Designing a minibinder against Listeria Lin1274

The target is the Listeria protein Lin1274: MSYSQMLDKKCDIFHLAGKEKQEEGNFGINISNLPDEVEYSDTPDLKAIDCYYMKKSESIVQGEPQNILIQSWLLHFNKNIDVRRLDKVIADGYVFILQEPISPKNHHIEVEAFRKVIL

The starting minibinder is: SYVLNKVKAAIERFKNKIKNGTATKKDYKEVIALIITVAKNYPEYFPLLVELFFDVEDAYEEYIKKLQ

Backbone model:
């Protein structure tokens, strides 16, 4: 039995094309600096990857013409999966934008992610 | 919570078997299966159950190494 048995979801992972706007010493990702959709390839860089995701929190941000629901999620992956800051991850129709991945004790990967929902 | 207390008690019993040198692969598989089952049924406990999973796996791997 392995940790992979706890990862009951599948996802596709898209790396951000080019790196022109993410070399600054930014410590986090927020709604004001999320990459545009056109900065990702149409095809996944990693396909059908085992994952797990859970919602942590959400808030409403005033938007134009309508409000936006911003959700914070936590994603899990097996170790050695090439997930990167600002990757787009699609799982079960959810679209996540990743913060910096961490690997606690080099056992697995955890990463916080934002999901934008237009209300 | 009741279910977390049951998981932690199962882990403690397994670790005592390691300490006494009586832990078997069956004992390991049973406690790991419990952790996985609870993680699937109680998403709110998932991060803690991942931590417990690797604690048990590390303890068993160390135990087997000492036997070999």
């Amino acid at each position: 039995m392995s940790y992979s048995q706890m990862l009951d979801k599948k996802c596709d992972i898209f790396h951000l094309a080019g790196k022109e706007k993410q070399e600054e010493g930014n410590f986090g990702i927020n709604i004001s600096n999320l990459p545009d959709e056109v900065e990702y390839s149409d095809t996944p860089d990693l396909k059908a990857i085992d994952c797990y995701y859970m919602k942590k929190s959400e808030s409403i941000v005033q938007g134009e013409p309508q409000n936006i629901l911003i959700q914070s999620w936590l994603l899990h992956f097996n170790k050695n999966i090439d997930v990167r800051r600002l990757d787009k991850v699609i799982a079960d129709g959810y679209v996540f934008i990743l913060q910096e991945p961490i690997s606690p004790k080099n056992h697995h990967i955890e990463v916080e992610a934002f999901r934008k929902v237009i209300l | 919570s009741y279910v977390l207390n049951k998981v932690k008690a199962a882990i403690e019993r397994f670790k005592n078997k390691i300490k006494n040198g009586t832990a078997t692969k069956k004992d390991y598989k049973e406690v790991i299966a419990l952790i996985i089952t609870v993680a699937k049924n109680y998403p709110e406990y998932f991060p803690l159950l991942v931590e417990l999973f690797f604690d048990v796996e590390d303890a068993y791997e160390e135990y087997i190494k000492k036997l070999q």

Every structure and outcome here comes from computation, with none measured in an experiment.

The first candidate changes I to Q at position 32, in the binder's second helix, where the isoleucine rests against the target's M1. Is that bad news for binding? No, predicted binding rises, and this becomes the baseline, the best design so far and the one the next candidate builds on. Q32 still lies against M1 and adds a hydrogen bond to its backbone. The likely advantage is that glutamine can cover the same spot while offering an amide to the main chain.

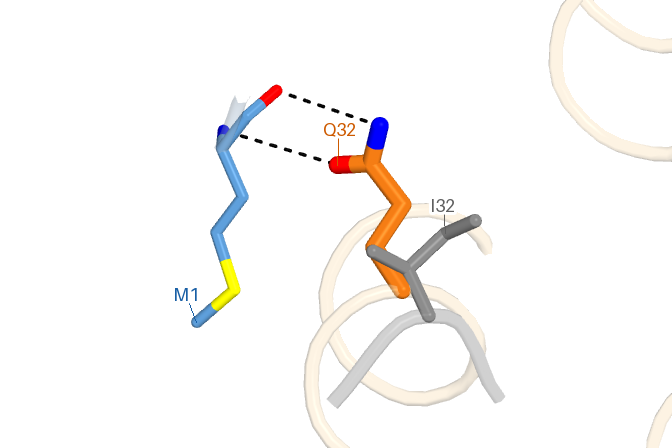
I to Q at position 32 beside target M1, with the old side chain in gray, the new one in orange and the target in blue. The close-ups each come from a single predicted structure, whose polar contacts are dashed; the text follows the consensus of the predictions, so the two can differ.

What verdict would you give A to S at position 39, further along the same helix, where the alanine only grazes the target's M6? A favorable one: modelled binding goes up, and S39 joins the baseline. The serine makes equally faint contact with M6, so the contacts do not explain the gain.

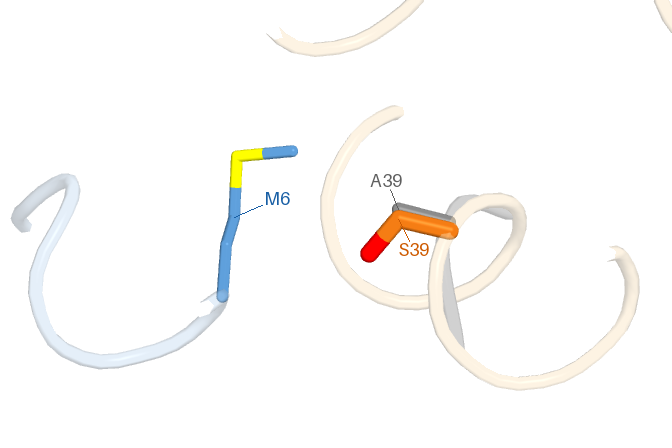
A to S at position 39, near target M6.

Between those positions, the binder's I36 sits against M1 and Q5 of the target. Does I to R at position 36 compromise binding? Yes, the prediction is weaker, and I36 stays. The arginine lies against target Q5 and M6 and leaves M1, while the binder's I35 picks up M6. A long, charged side chain is probably a poorer match for this partly greasy surface than compact isoleucine.

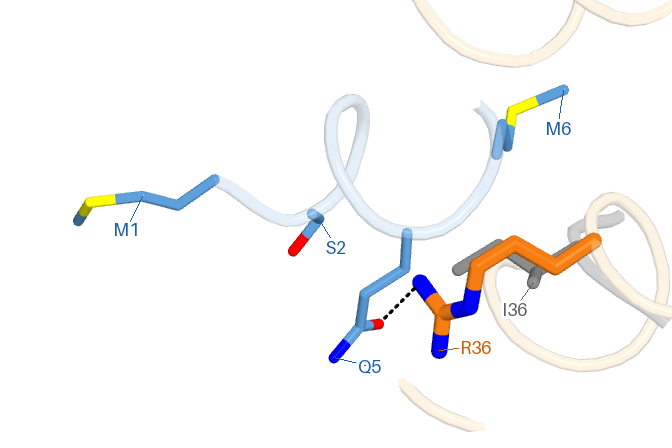
I to R at position 36, with target M1, S2, Q5 and M6.

In the binder's third helix, F46 nestles against the target's M6, Y52 and H76, and P47 meets its M54. In which direction do F to V at position 46 and P to L at position 47 together push binding? Steeply downward in the prediction, so both are dropped. The binder can no longer be placed on the target with confidence, which leaves no new contacts to interpret. Losing the aromatic ring, the rigid proline or both could be responsible.

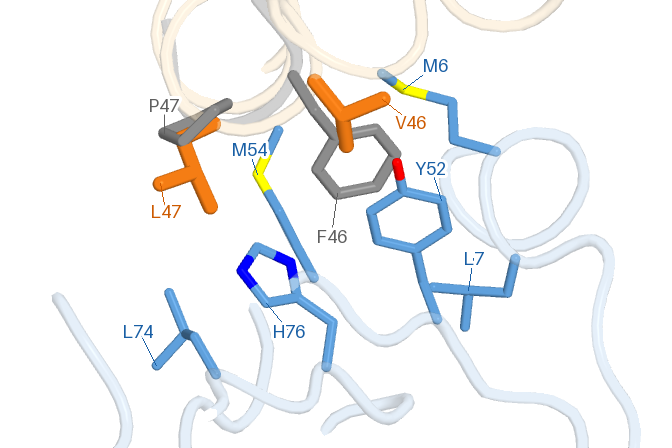
F to V at position 46 and P to L at position 47, with target residues including M6, Y52, M54 and H76.

The binder's T22 lies in a loop and has no lasting contact with the target. Does T to I at position 22 make a stronger binder or a weaker one? Neither: it is predicted to bind about as well, and the baseline keeps T22. Isoleucine finds no steady partner either, presumably because this loop is away from the interface.

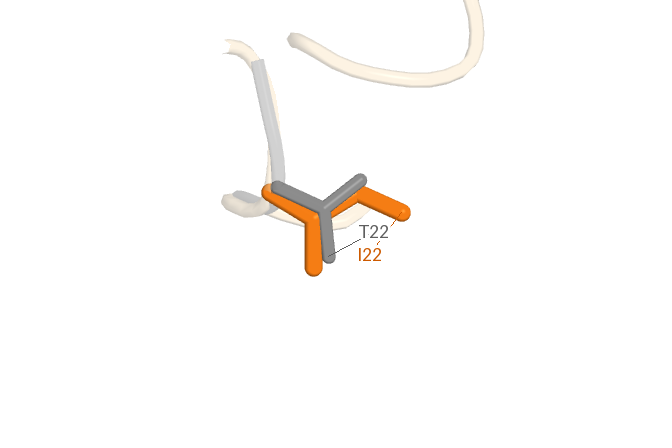
T to I at position 22, with no target residue close enough to show.

Back in the third helix, the binder's L49 just brushes the target's M6. Does L to F at position 49 spell trouble? No, the computed effect is neutral, and the replacement is not kept. The larger ring still only brushes M6, which suggests that its extra surface goes unused.

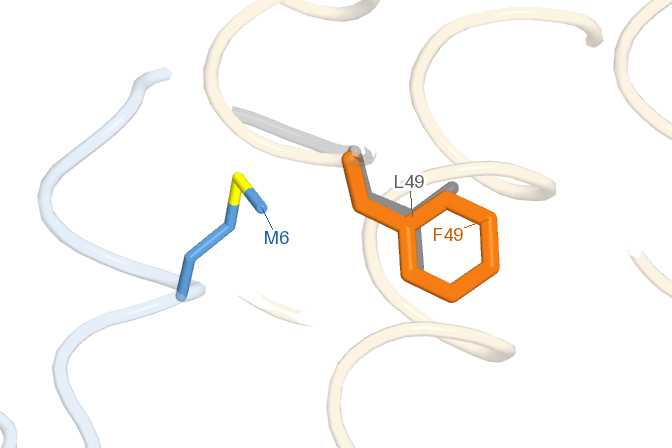
L to F at position 49, near target M6.

The next candidate makes two replacements in the second helix, K to D at position 29 and V to S at position 38. K29 has only glancing contact with the target's M1, and V38 has no regular partner on the target. How would you judge the pair? Favorably: predicted binding improves, and both enter the baseline. D29 settles against M1, S38 stays out of the interface, and the binder's V50 gains contact with target M6. Closer packing around these methionines may be the benefit, but neither replacement can be credited alone.

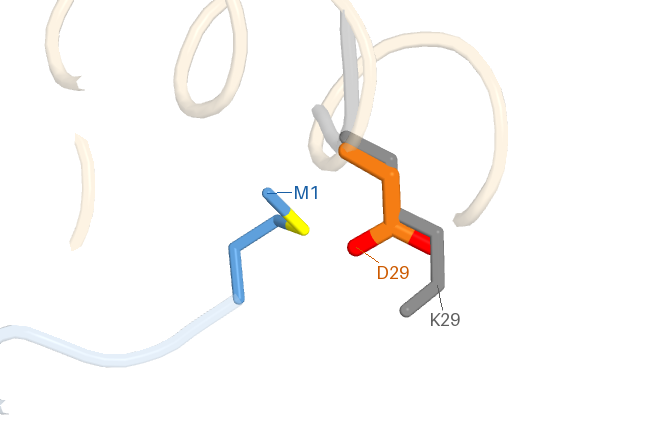
K to D at position 29, beside target M1.

Near the end of the third helix, the binder's K66 makes no consistent contact with the target. Does K to R at position 66 cost any binding? No, it roughly matches the baseline in the prediction, and K66 remains. Arginine does not engage the target either, and trading one positive side chain for another out here probably changes little.

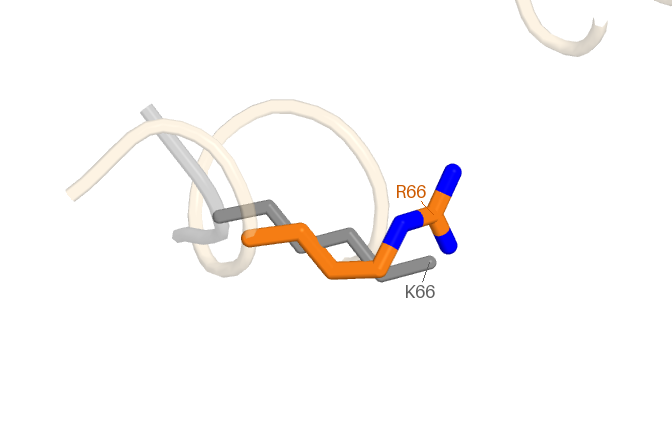
K to R at position 66, with no target residue in range.

L to F at position 49 now returns on the baseline that carries D29 and S38, where the leucine still skims the target's M6. Which way does binding move? Hardly at all in the model, so L49 stays. The phenylalanine again only skims M6, and the binder's V50 loses its contact with that residue, a contact that apparently matters little by itself.

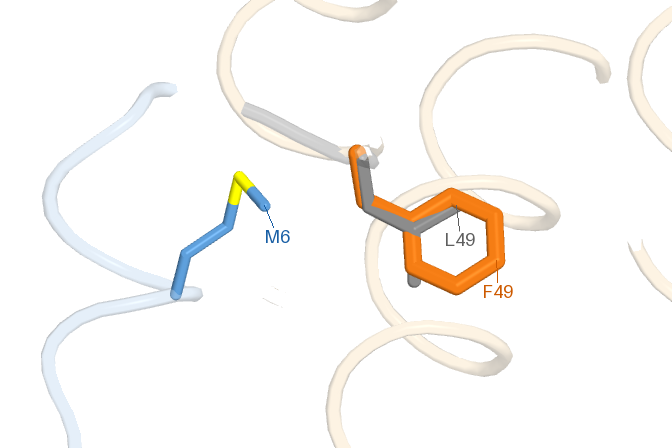
L to F at position 49, shown with target M6.

The binder's F54, in the third helix, presses against Y3, H107 and H108 of the target. Is the candidate with F to L at position 54 a stronger binder or a weaker one? A much weaker one by prediction, and it is set aside. Leucine holds on to H107 alone. Elsewhere, the binder's I36 loses target M6, V50 trades target H108 for H76, and the hydrogen bond to H107 passes from the binder's D58 to E57. Leucine is hydrophobic too, but it seems to lack the broad, flat face needed to span this cluster of rings.

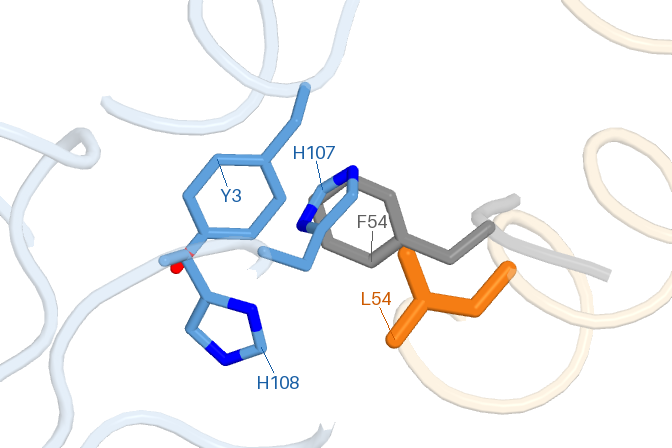
F to L at position 54, with target Y3, H107 and H108.

Another candidate combines F to Y at position 54, against that same cluster, with K to R at position 66, away from the interface. Is this bad news for binding? Yes, predicted binding suffers badly, and neither replacement is kept. Y54 still meets target Y3, H107 and H108 and even adds a hydrogen bond to the backbone of H107, while R66 has no steady partner. Since R66 alone is neutral, suspicion falls on the tyrosine. The contacts do not explain the loss, though taking its hydroxyl out of water might cost more than the new bond repays.

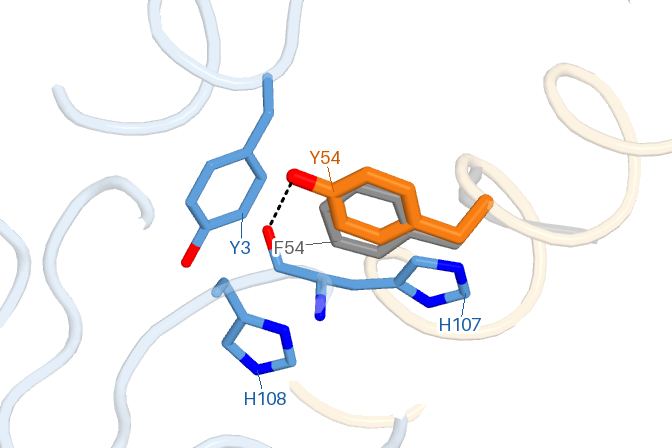
F to Y at position 54, with target Y3, H107 and H108.

What is your verdict on A to L at position 33, in the second helix, where the alanine scarcely reaches the target's M1? Neutral: computed binding is about flat, and A33 stays. Leucine does make fuller contact with M1, but more packing on a possibly mobile chain end may be worth little.

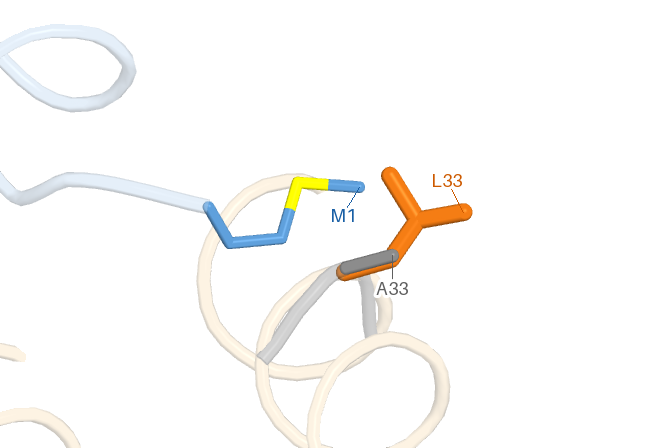
A to L at position 33, beside target M1.

In the third helix, the binder's F53 covers the target's S2, Y3 and M6, while L49 lightly touches M6. Do L to K at position 49 and F to G at position 53 compromise binding? Yes, severely in the prediction, and the baseline is unchanged. K49 leans on M6, but G53 retains only a trace of contact with S2. The binder's Q32 and I36 leave target M1, I36 gains S2, E57 reaches M1, and K40 loses its hydrogen bond to the backbone of target Q5. Glycine plausibly leaves a hole and loosens the helix, although the lysine may share the blame.

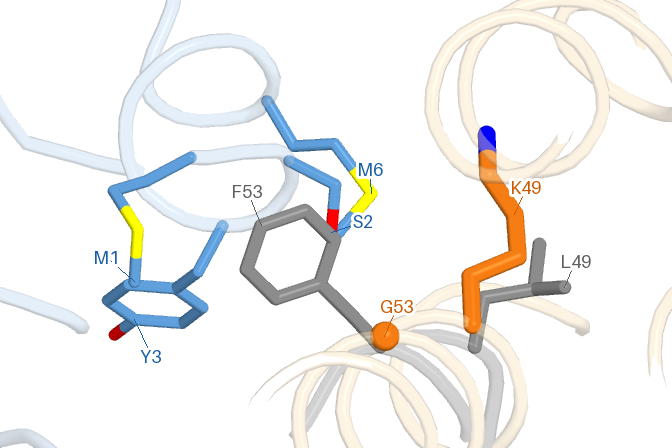
F to G at position 53 and L to K at position 49, with target M1, S2, Y3 and M6.

Now take L to I at position 4 together with F to V at position 53. The binder's L4, in the first helix, has no stable target contact, and F53 sits on target S2, Y3 and M6. Is the result a stronger binder or a weaker one? A stronger one, as modelled, and both replacements are carried forward. V53 keeps the same partners, and I4 remains off the interface. The binder's Q32 and I36 shift from target M1 to S2, and S39 closes on M6 as V50 lets go of it. A smaller hydrophobic residue may let the helices seat more snugly, but a contribution from I4 cannot be excluded.

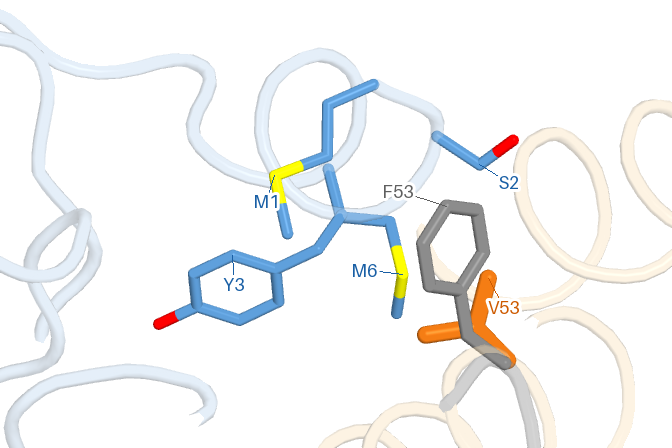
F to V at position 53, with target M1, S2, Y3 and M6.

With the binder's S39 now tucked against the target's M6, is S to I at position 39 a problem? Yes, expected binding falls sharply, and serine stays. The prediction gives no reliable arrangement of the complex, so any reason is tentative. Alanine and serine are both accommodated here, which hints that there is too little room for a bulky, branched side chain.

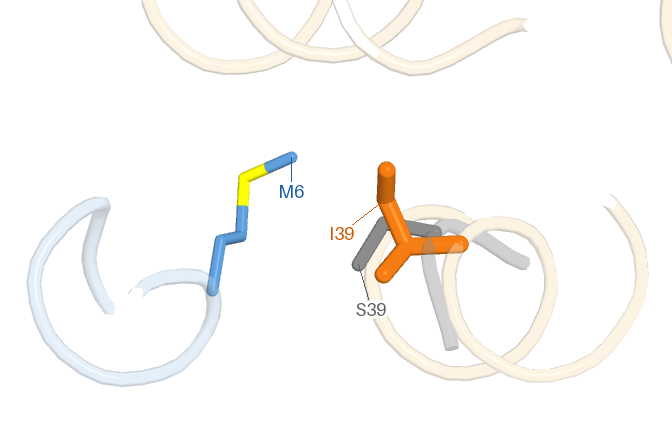
S to I at position 39, near target M6.

How would you rate F to L at position 46, where the binder's ring lies among the target's M6, Y52 and H76? Very unfavorably: predicted binding drops a long way, and F46 is retained. Leucine touches the same residues and adds target M54, and the binder's K40 gains a salt bridge with target D8. Those contacts do not account for the drop. Perhaps an aromatic ring fits against Y52 and H76 in a way that leucine cannot copy.

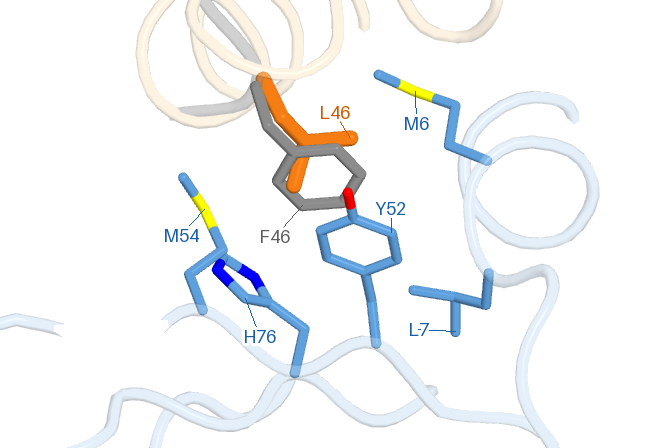
F to L at position 46, with target M6, L7, Y52, M54 and H76.

One turn along the third helix, the binder's V50 fits against Y3 and H108 of the target. Does V to Y at position 50 weaken binding? Yes, by a large predicted margin, so V50 stays. Tyrosine keeps those partners and also reaches target M6, L7 and H76. However, the binder's Q32, I36 and S39 lose target S2, Q5 and M6 respectively, and its E51 comes close to the target's similarly negative E110. The big ring probably acts as a wedge, lifting the second helix away.

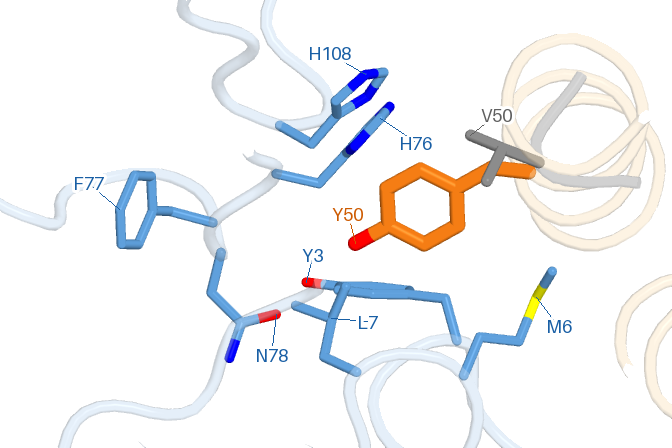
V to Y at position 50, with target residues including Y3, M6, L7, H76 and H108.

In the current baseline, the binder's F54 touches the target's M1, Y3, H107 and H108. Where does F to Y at position 54, on its own, send binding? Downward, according to the prediction, and F54 is kept. Tyrosine again forms a hydrogen bond to the backbone of H107 and stays against Y3, H107 and H108, but it loses M1. With no second replacement involved, this supports the idea that the site suits a ring without a polar tip.

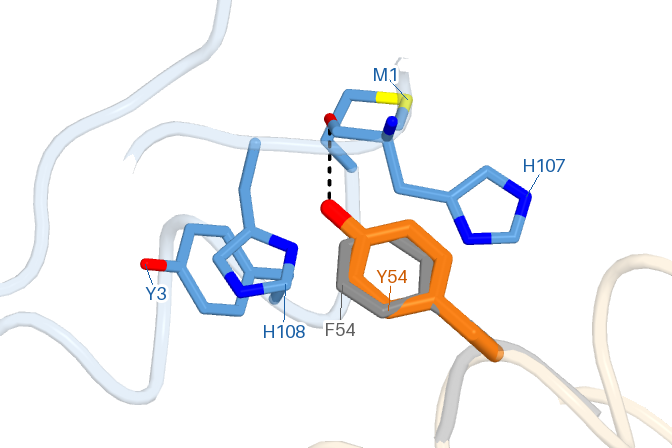
F to Y at position 54, with target M1, Y3, H107 and H108.

The best design overall carries L to I at position 4, K to D at position 29, I to Q at position 32, V to S at position 38, A to S at position 39 and F to V at position 53. It is predicted to bind far better than the starting design, and its interface is modelled with confidence.

Its sequence is: SYVINKVKAAIERFKNKIKNGTATKKDYDEVQALIITSSKNYPEYFPLLVELVFDVEDAYEEYIKKLQ

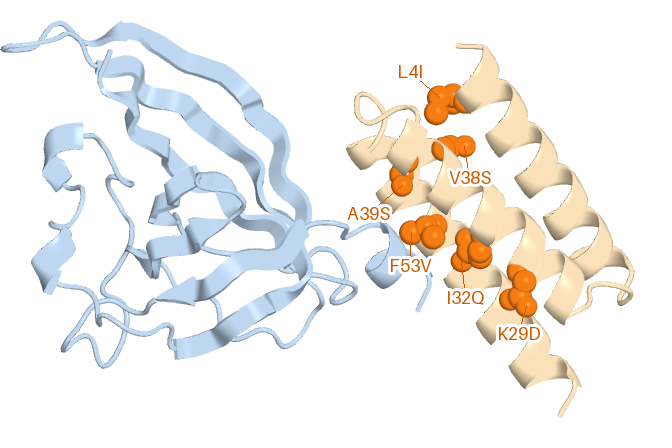
The whole final complex, with the target in pale blue, the binder in pale orange and the side chains that differ from the start as orange spheres.

Against this target, the predictions favor a binder whose third helix presents two phenylalanines. F46 lies against the target's M6, Y52 and H76, and F54 against its M1, Y3, H107 and H108. Between them, modest hydrophobic side chains fare best, with V50 on target Y3 and H108 and V53 on target S2, Y3 and M6, although V53 is only tested alongside I4. The binder's P47 on target M54 and the hydrogen bond from D58 to target H107 complete this face, but neither is tested alone.

The second helix follows the start of the target chain. Here the predictions favor glutamine at position 32 beside target S2, isoleucine at position 36 against S2 and Q5, and a small serine at position 39 next to M6, with the binder's K40 hydrogen bonding to the backbone of Q5.

They disfavor leucine in place of either phenylalanine, tyrosine at position 54, arginine at position 36, bulky replacements at positions 39 and 50, and glycine at position 53 paired with lysine at position 49. Larger hydrophobic residues at the fringe, at positions 33 and 49, bring no clear gain. Several candidates add contacts and still lose predicted binding, so the fit of each side chain appears to matter more than how much of the target it touches.